A minibinder against a Flavobacteriales lipocalin-like domain-containing protein

We start with a 74-residue minibinder that lays its third strand alongside a strand of its target, a lipocalin-like domain-containing protein from Flavobacteriales. Every structure and binding effect here is computed rather than measured.

Target sequence: MKKSILLFGICASAFLTSCASTTVAKQEIQTGKEVRGAWTLTNVDYAGLTTNEVQGNVKVTDAVSRVFDTANPECYEGSAWNLVQNNKKGTYTFNNAGADCPQGTADIIWNLEQDGSTTYFIFKDVTGIKAKQNTAGYKMRVDYVDANSMRLVQDINANGKIAQVIYNFQR

Starting binder: MKLRFSDYSPVDLSSVSPEVRRLFRRLYREYKRQAGDRAFRGRVLRDKSGQLTLFFEYRIPEGSSFIALLVEVQ

Modelled complex:
């Protein structure tokens, strides 16, 4: 009891910390209500990826070639996602005719985690044997979500630089 | 950069010039060493214009993503 109060009370008073914690909890609840339902992943964008010359006229460009251990990000463009809040289940279905893109539907489980003022969306692929092989899931920051749009951002280390994969959803 | 694999076709290493082959083997060793025990792949690709591109790919810990280095060959 007193140790828990002292840890929470390291803010030295009910001045700002209590209000911030309450605001964060309300944000997580509102975000959860907005994330559920049906979405189309319309496009994947990138930030922080750069082109550099290596030697002479040799040009090197960074790209993300695969996400979620599964497919090239372009394969996810057009995909249909359905997120059920009550049991934290969902699906996504590929809808891209591009060469070498997978087809069909993956079963997922998902959750939200709050860290300070940031909400994270985490999902695992639970289709068949993949569920036994994927224990950590895929974690993305919820940049924003409202009734008709959602943006999830994955931070990655691209050759020593922080870059981002940005997933834009619409409905 | 948005990478679309449908814009590329694979090329046998034996069919490229000795200069391109030496460049590929040198970069392959360098990037493989940096990747350590992570999943790593190197390929030679040709884009729709006929331009050769050296493709090196490795898995990164964050989010189980793969980063590709695309090296344009002049």
């Amino acid at each position: 009891m007193k140790k828990s109060i002292l840890l929470f009370g390291i803010c030295a008073s009910a001045f700002l910390t209590s209000c911030a914690s309450t605001t964060v909890a309300k944000q997580e609840i509102q975000t959860g209500k907005e994330v559920r339902g049906a979405w189309t992943l319309t496009n994947v964008d990138y930030a922080g990826l750069t082109t550099n010359e290596v030697q002479g006229n040799v040009k090197v460009t960074d790209a993300v070639s695969r996400v979620f251990d599964t497919a090239n990000p372009e394969c996810y463009e057009g995909s249909a996602w359905n997120l059920v809040q009550n049991n934290k289940k969902g699906t996504y279905t590929f809808n891209n005719a591009g060469a070498d893109c997978p087809q069909g539907t993956a079963d997922i489980i998902w959750n939200l985690e709050q860290d300070g003022s940031t909400t994270y969306f985490i999902f695992k692929d639970v289709t068949g044997i993949k569920a036994k092989q994927n224990t950590a899931g895929y974690k993305m920051r919820v940049d924003y979500v409202d009734a008709n749009s959602m943006r999830l951002v994955q931070d990655i280390n691209a050759n020593g630089k922080i870059a981002q994969v940005i997933y834009n959803f619409q409905r | 950069m948005k990478l679309r694999f449908s814009d590329y076709s694979p090329v046998d290493l034996s069919s490229v010039s000795p200069e391109v082959r030496r460049l590929f083997r040198r970069l392959y060793r360098e990037y493989k060493r940096q990747a350590g025990d992570r999943a790593f792949r190197g390929r030679v690709l040709r884009d729709k214009s006929g331009q050769l591109t050296l493709f090196f790919e490795y898995r990164i810990p964050e989010g189980s993503s793969f980063i590709a280095l695309l090296v344009e060959v002049q």

Binder residues Phe66, Ala68, Leu70 and Glu72 pair their backbones with the target stretch from Lys59 to Arg66. From the binder's second strand, Glu57 hydrogen-bonds to target Ser65 and Arg59 forms a salt bridge with target Asp69, while its N-terminal loop reaches target Glu74 and Glu77. Each trial is made on, and compared with, the best design so far, which we call the parent sequence.

1. With p.Phe5Tyr, predicted affinity is essentially unchanged. Either ring, in the binder's N-terminal loop, rests against target Asn72, and the added hydroxyl finds no steady partner. We keep the parent sequence.

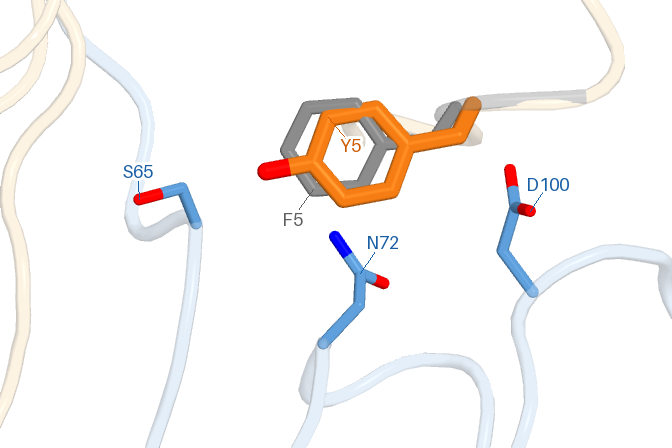
The p.Phe5Tyr substitution is shown with the old side chain gray, the new one orange, and target Ser65, Asn72 and Asp100 blue. The close-ups each come from a single predicted structure, whose polar contacts are dashed; the discussion ignores those that don't recur across predictions.

2. Next door, p.Ser6Asn is about level by the score. Serine has no stable target contact, whereas asparagine reaches target Gly98 and hydrogen-bonds to the backbone of target Ala99. Binder Gly63 loses its bond to target Gln154, perhaps offsetting this. Serine stays.

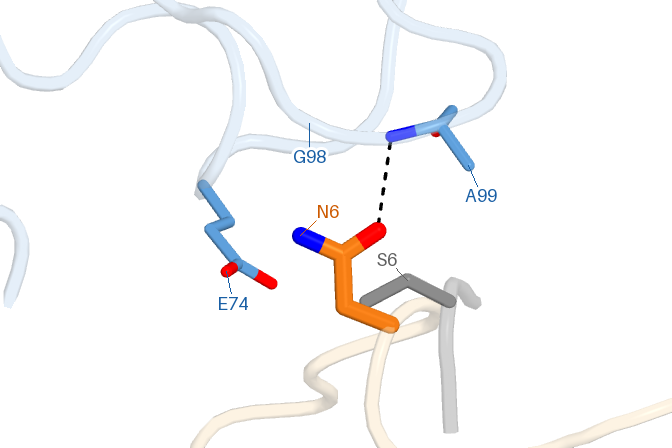
Here p.Ser6Asn appears with target Glu74, Gly98 and Ala99.

3. The loop substitutions p.Arg4Asn/p.Ile60Met/p.Glu62Ala leave predicted affinity about the same. Binder position 4 gives up its salt bridge to target Glu74, Met60 settles against target Asn157, which isoleucine only grazes, and Ala62 drops contacts that are already marginal. These effects may cancel, or each may be small. None is retained.

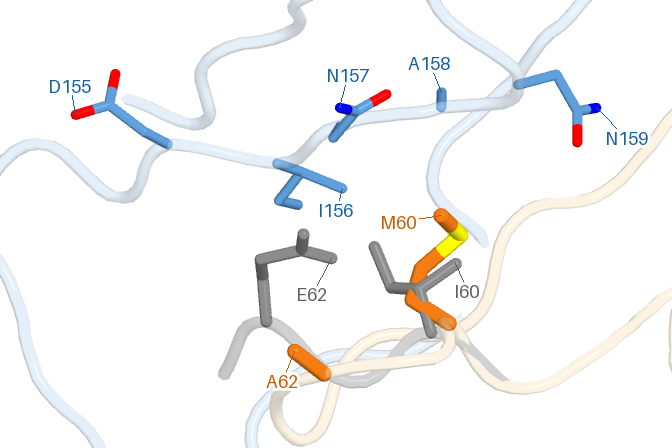
We see p.Ile60Met/p.Glu62Ala beside target Asp155 through Asn159.

4. For p.Lys2Arg/p.Ile67Asn/p.Ala68His, predicted affinity decreases sharply. Binder Arg2 preserves the salt bridge to target Glu77, but the third strand rearranges: the backbone bond with target Ala63 passes from binder position 68 to 67, isoleucine's packing against target Ala158 disappears, and the histidine bonds to target Asp62. Disturbed strand pairing is a plausible cause, though no substitution is isolated. The set is dropped.

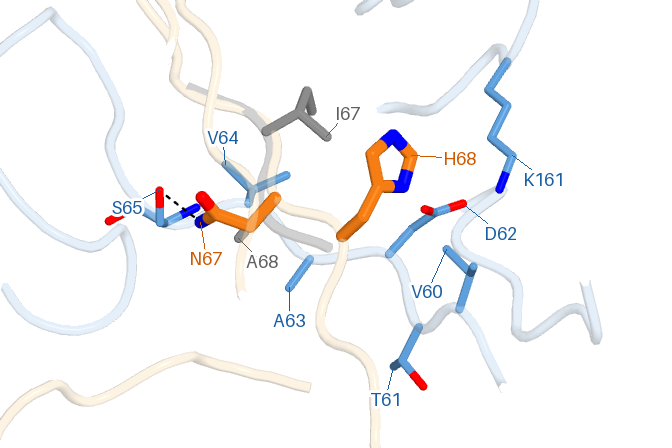
This view shows p.Ile67Asn/p.Ala68His with target Asp62, Ala63 and Ser65.

5. On the second strand, p.Glu57Asn is inferior by the score. Asparagine still hydrogen-bonds to target Ser65 but no longer packs against it, and binder Phe5 leaves target Asn72. Glutamate's longer reach, and perhaps its negative charge near target Arg66, seem to suit this site, so it remains.

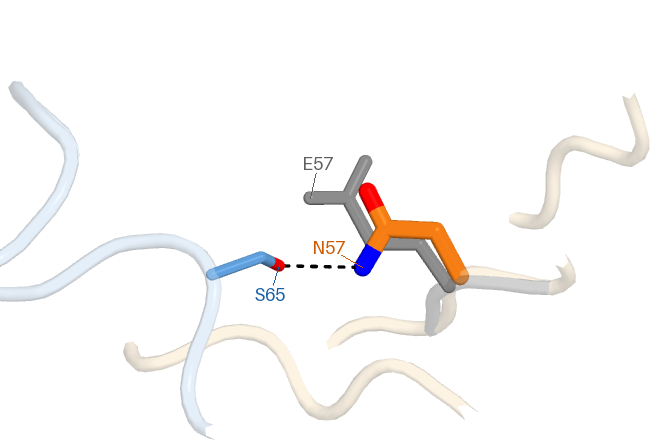
The p.Glu57Asn substitution is drawn with target Ser65.

6. Predicted affinity holds steady with p.Met1Leu/p.Ser65Val/p.Phe66Glu. Binder Leu1 adds contact with target Ala63, and the valine trades a hydrogen bond to target Gln154 for packing against target Ile156. The glutamate maintains strand pairing and forms a salt bridge with target Arg66, while binder Leu69 leaves target Val60. An attractive charge pair thus need not bring a net gain, and the parent sequence stands.

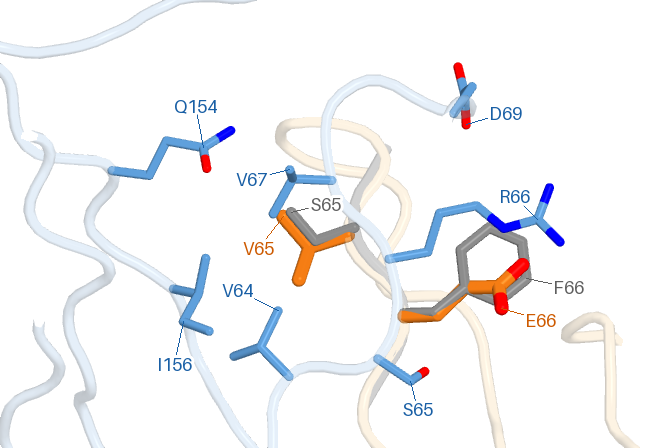
Target Arg66, Gln154 and Ile156 accompany p.Ser65Val/p.Phe66Glu.

7. When p.Leu69Pro enters the third strand, predicted affinity decreases. Leucine lies against target Val60, which proline scarcely reaches, and binder Phe66 loses a backbone hydrogen bond to target Ser65. Proline restricts the backbone and lacks an amide hydrogen, so it probably distorts the strand as well. It is not adopted.

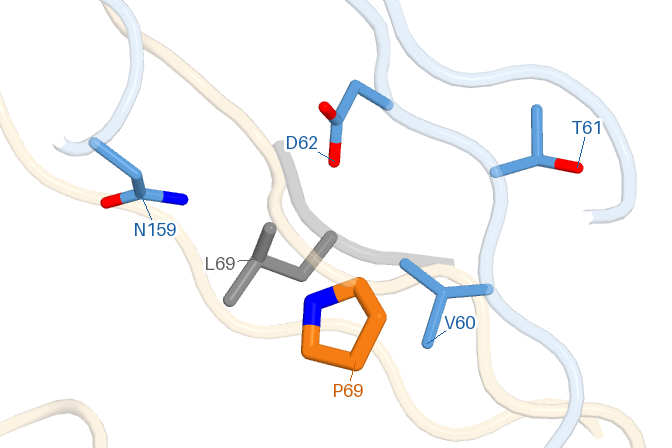
Here p.Leu69Pro is shown near target Val60, Thr61 and Asp62.

8. Taken alone, p.Arg4Asn roughly ties with the parent sequence by the score. The salt bridge to target Glu74 disappears, as in trial 3, while binder Ser64 gains a backbone bond with target Phe68. The bridge appears dispensable, as charge pairs competing with water often are. With no gain, arginine stays.

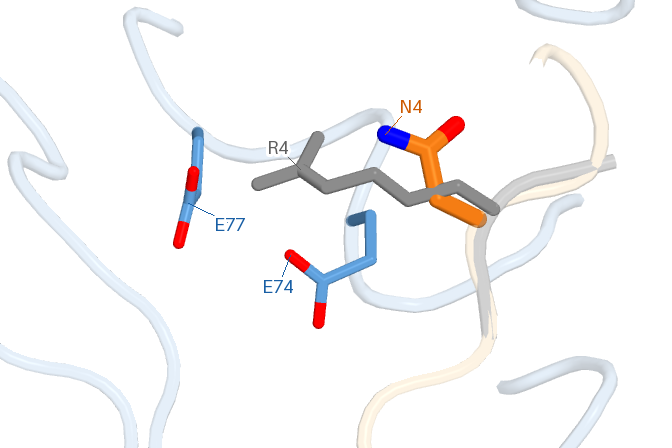
We see p.Arg4Asn with target Glu74 and Glu77.

9. The substitution p.Lys2Asn makes little difference to predicted affinity. A salt bridge to target Glu77 gives way to hydrogen bonds with the backbone of target Val44 and Tyr46. Binder Leu3 loses its hold on target Ser65 and Asn72, while binder Phe5 and Ser6 find new contacts, suggesting that this loop has several comparable arrangements. We keep lysine.

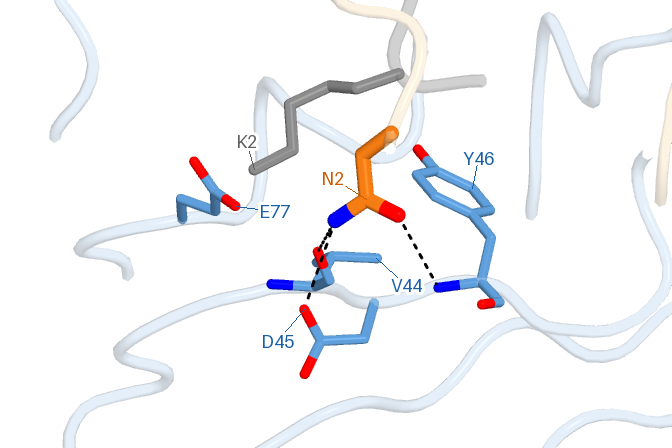
This close-up shows p.Lys2Asn with target Val44, Tyr46 and Glu77.

10. At the C-terminus, p.Gln74Leu increases predicted affinity. Glutamine merely brushes target Asn57, whereas leucine nestles against target Val54, Asn57, Val58 and Lys59 and pairs its backbone with that asparagine. Binder Glu72 also gains a salt bridge to target Lys59. A nonpolar side chain probably suits the valines here and fastens the end of the strand. This becomes the parent sequence.

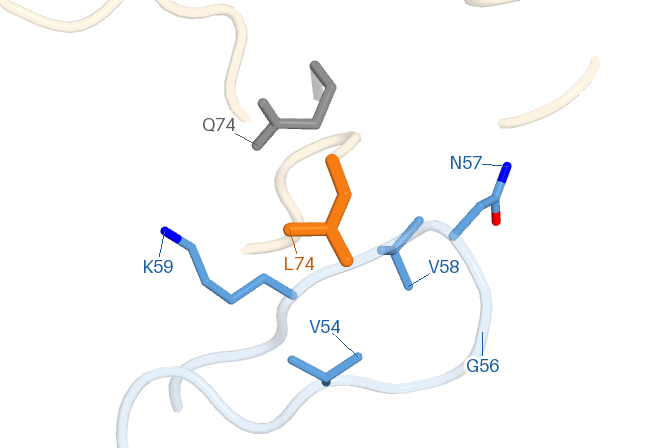
With the old binder superimposed on the new pose, p.Gln74Leu appears beside target Val54, Asn57, Val58 and Lys59.

11. Spanning three strands, p.Arg41Lys/p.Phe55Glu/p.Leu70Gln is far inferior by the score. Binder position 41 no longer sits near the like charge of target Arg66, position 55 loses a faint contact, and Gln70 retains backbone pairing with target Thr61. Packing by binder Leu3 and Ala68 diminishes. These contacts hardly explain so large a drop, but replacing two hydrophobic residues may unsettle the binder's sheet. The set is discarded.

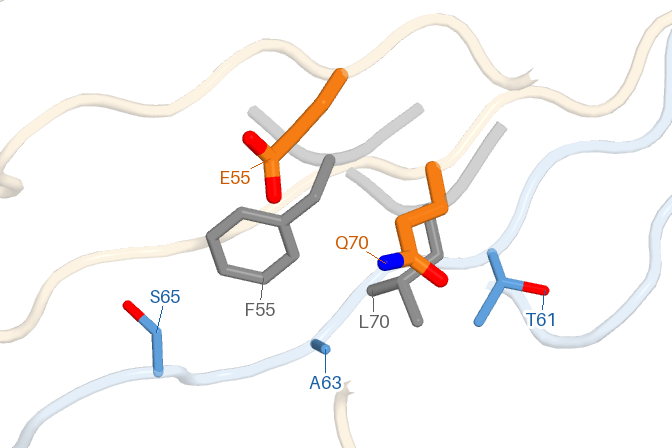
Target Thr61, Ala63 and Ser65 are drawn with p.Phe55Glu/p.Leu70Gln.

12. With p.Tyr58Glu, predicted affinity decreases steeply. In the parent sequence this second-strand tyrosine only skims target Ala158 and Asn159, and glutamate makes no lasting contact. The binder's N-terminal loop shifts, but a similar shift is harmless in trial 9. The contacts leave the result unexplained, although the ring may support the binder's own fold. Tyrosine stays.

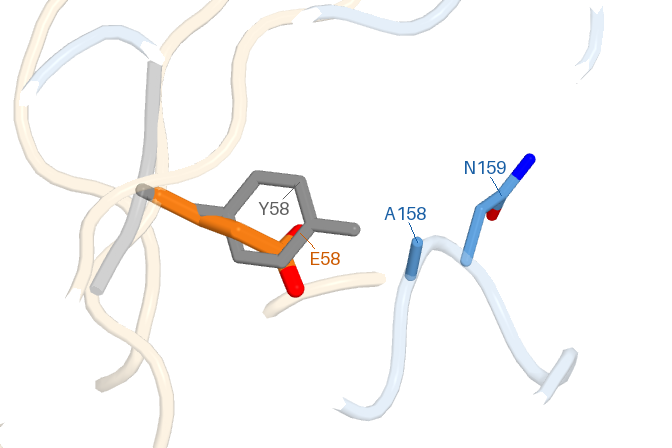
Here p.Tyr58Glu appears with target Ala158 and Asn159.

13. The combination p.Gln34Ser/p.Ser64His/p.Leu70Glu is markedly inferior by the score. Binder helix position 34 loses a glancing contact with target Asn159. The histidine keeps a backbone bond with target Asp69 but loses the one with target Phe68, and the glutamate still pairs with target Thr61. As in trial 11, a polar residue at binder position 70 accompanies lost packing between binder Ala68 and target Ala63, which is suggestive without isolating a cause. Nothing carries forward.

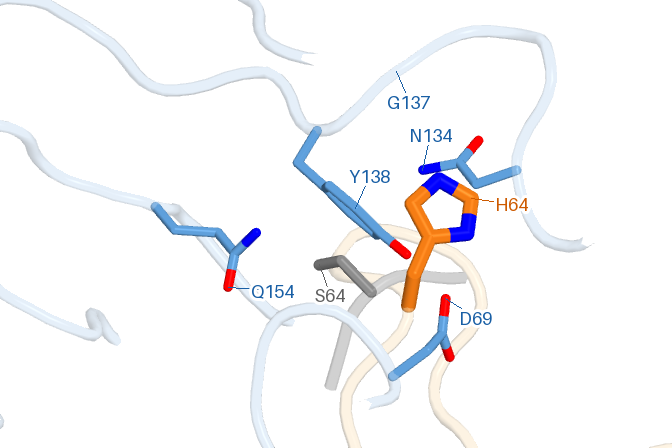
We see p.Ser64His among target Asp69, Tyr138 and Gln154.

14. Introducing p.Glu57Asn/p.Ser64Tyr/p.Val73Phe greatly decreases predicted affinity. Binder position 57 loses packing against target Ser65 and the salt bridge to target Arg66 that it makes in the current parent sequence. The tyrosine touches target Asp69 and Tyr138 but forfeits serine's backbone bonds, while the phenylalanine gains contact with target Val58. Trial 5 implicates the asparagine, and bulk at binder position 64 may add to the cost. We keep the parent sequence.

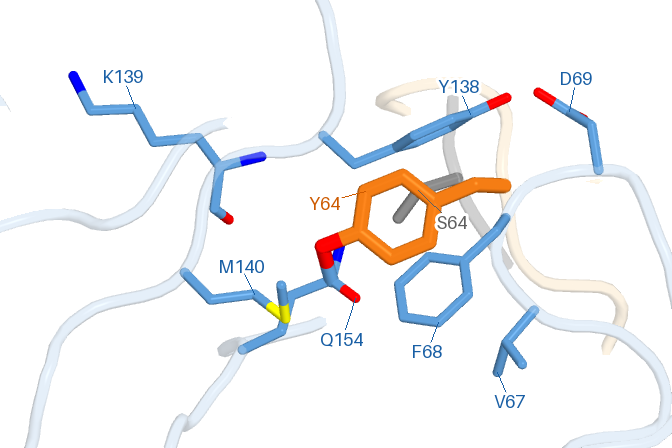
This view places p.Ser64Tyr beside target Phe68, Asp69 and Tyr138.

15. Together, p.Leu3Val/p.Ala68Leu/p.Val73Ala are far inferior by the score. Binder Val3 loses leucine's packing against target Ala63 and Ser65, binder Leu68 loses the backbone bond with target Ala63, and position 73 stays peripheral. Recalling trial 4, we may infer that a larger residue at 68 disrupts pairing, though neither trial tests it alone. All three are dropped.

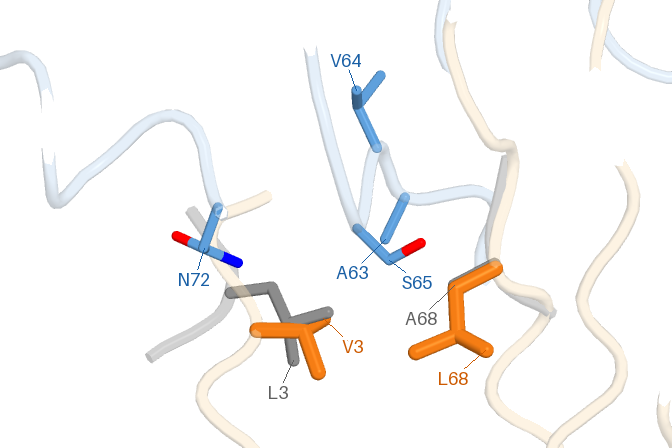
Target Ala63, Ser65 and Asn72 are shown with p.Leu3Val/p.Ala68Leu.

16. For p.Leu3Ala/p.Arg41Ala/p.Arg59Phe, the decrease in predicted affinity is large. Binder Ala3 still touches target Ala63 but lets go of target Ser65 and Asn72, and phenylalanine cannot replace the salt bridge from binder Arg59 to target Asp69. Any relief from removing binder Arg41 near target Arg66 is apparently outweighed. The parent sequence stands.

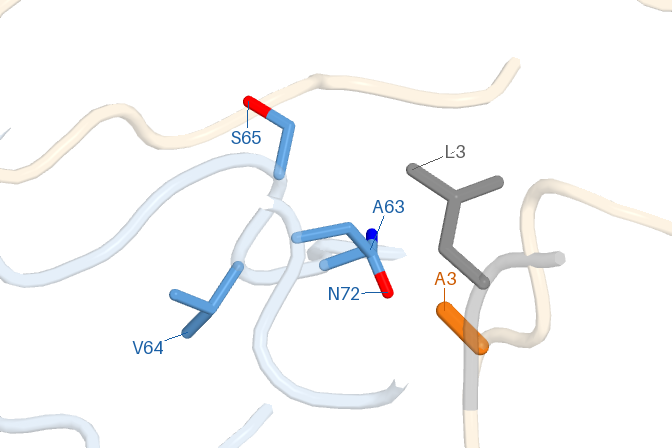
Here p.Leu3Ala is drawn with target Ala63, Ser65 and Asn72.

17. Along the third strand, p.Ser65Ala/p.Phe66Trp/p.Leu69His is superior by the score. The alanine exchanges a hydrogen bond to target Gln154 for contact with target Ile156, which binder Ile67 now also meets. The tryptophan preserves strand pairing and lies against target Arg66, whose side chain generally suits aromatic partners. The histidine hydrogen-bonds to target Asp62, which leucine hardly reaches. Any of these may contribute, and all three enter the parent sequence.

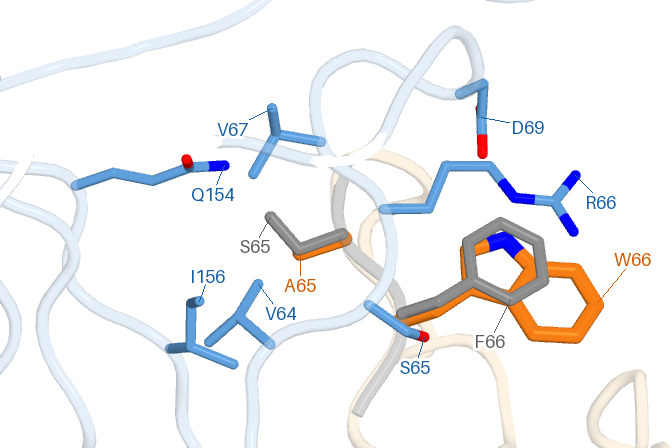
We see p.Ser65Ala/p.Phe66Trp with target Arg66, Gln154 and Ile156.

18. In the binder's helix, p.Leu23Glu leaves predicted affinity much as it is. Nonpolar contact with target Val58 is replaced by a hydrogen bond to target Asn57, apparently an even exchange. Leucine is retained.

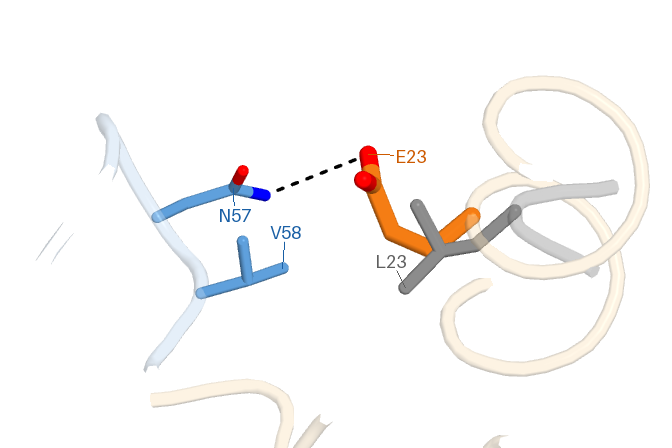
The p.Leu23Glu substitution appears beside target Asn57 and Val58.

The best design overall comes from trial 17 and carries p.Ser65Ala/p.Phe66Trp/p.Leu69His/p.Gln74Leu. It is far superior to the start by the score, and its interface is predicted with confidence.

Final binder: MKLRFSDYSPVDLSSVSPEVRRLFRRLYREYKRQAGDRAFRGRVLRDKSGQLTLFFEYRIPEGSAWIAHLVEVL

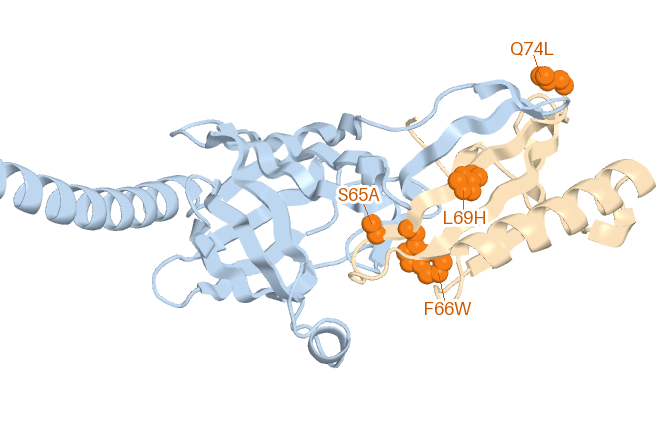
The whole final complex shows the target in pale blue and the binder in pale orange, with side chains that differ from the start as orange spheres.

So what does this target want? The predictions favor a binder whose backbone, from Ser64 to Leu74, pairs with the target from Asp69 back to Asn57. The clearest gain is a hydrophobic side chain at binder position 74, against target Val54 and Val58. As a group, they also favor a small nonpolar residue at binder position 65 near target Ile156, an aromatic at 66 against target Arg66, and a hydrogen-bonding residue at 69 facing target Asp62. Behind that strand, they favor keeping the binder's acidic Glu57 and aromatic Tyr58, and, less certainly, its hydrophobic Leu3, Phe55 and Leu70 and basic Arg59.

The predictions argue against proline at binder position 69, asparagine at 57 and glutamate at 58. On evidence from combined substitutions only, they also discourage bulky residues at 64 and 68 and polar ones at 70. Either N-terminal salt bridge can go at little predicted cost, so the priority appears to be an intact paired strand with well-matched side chains along it.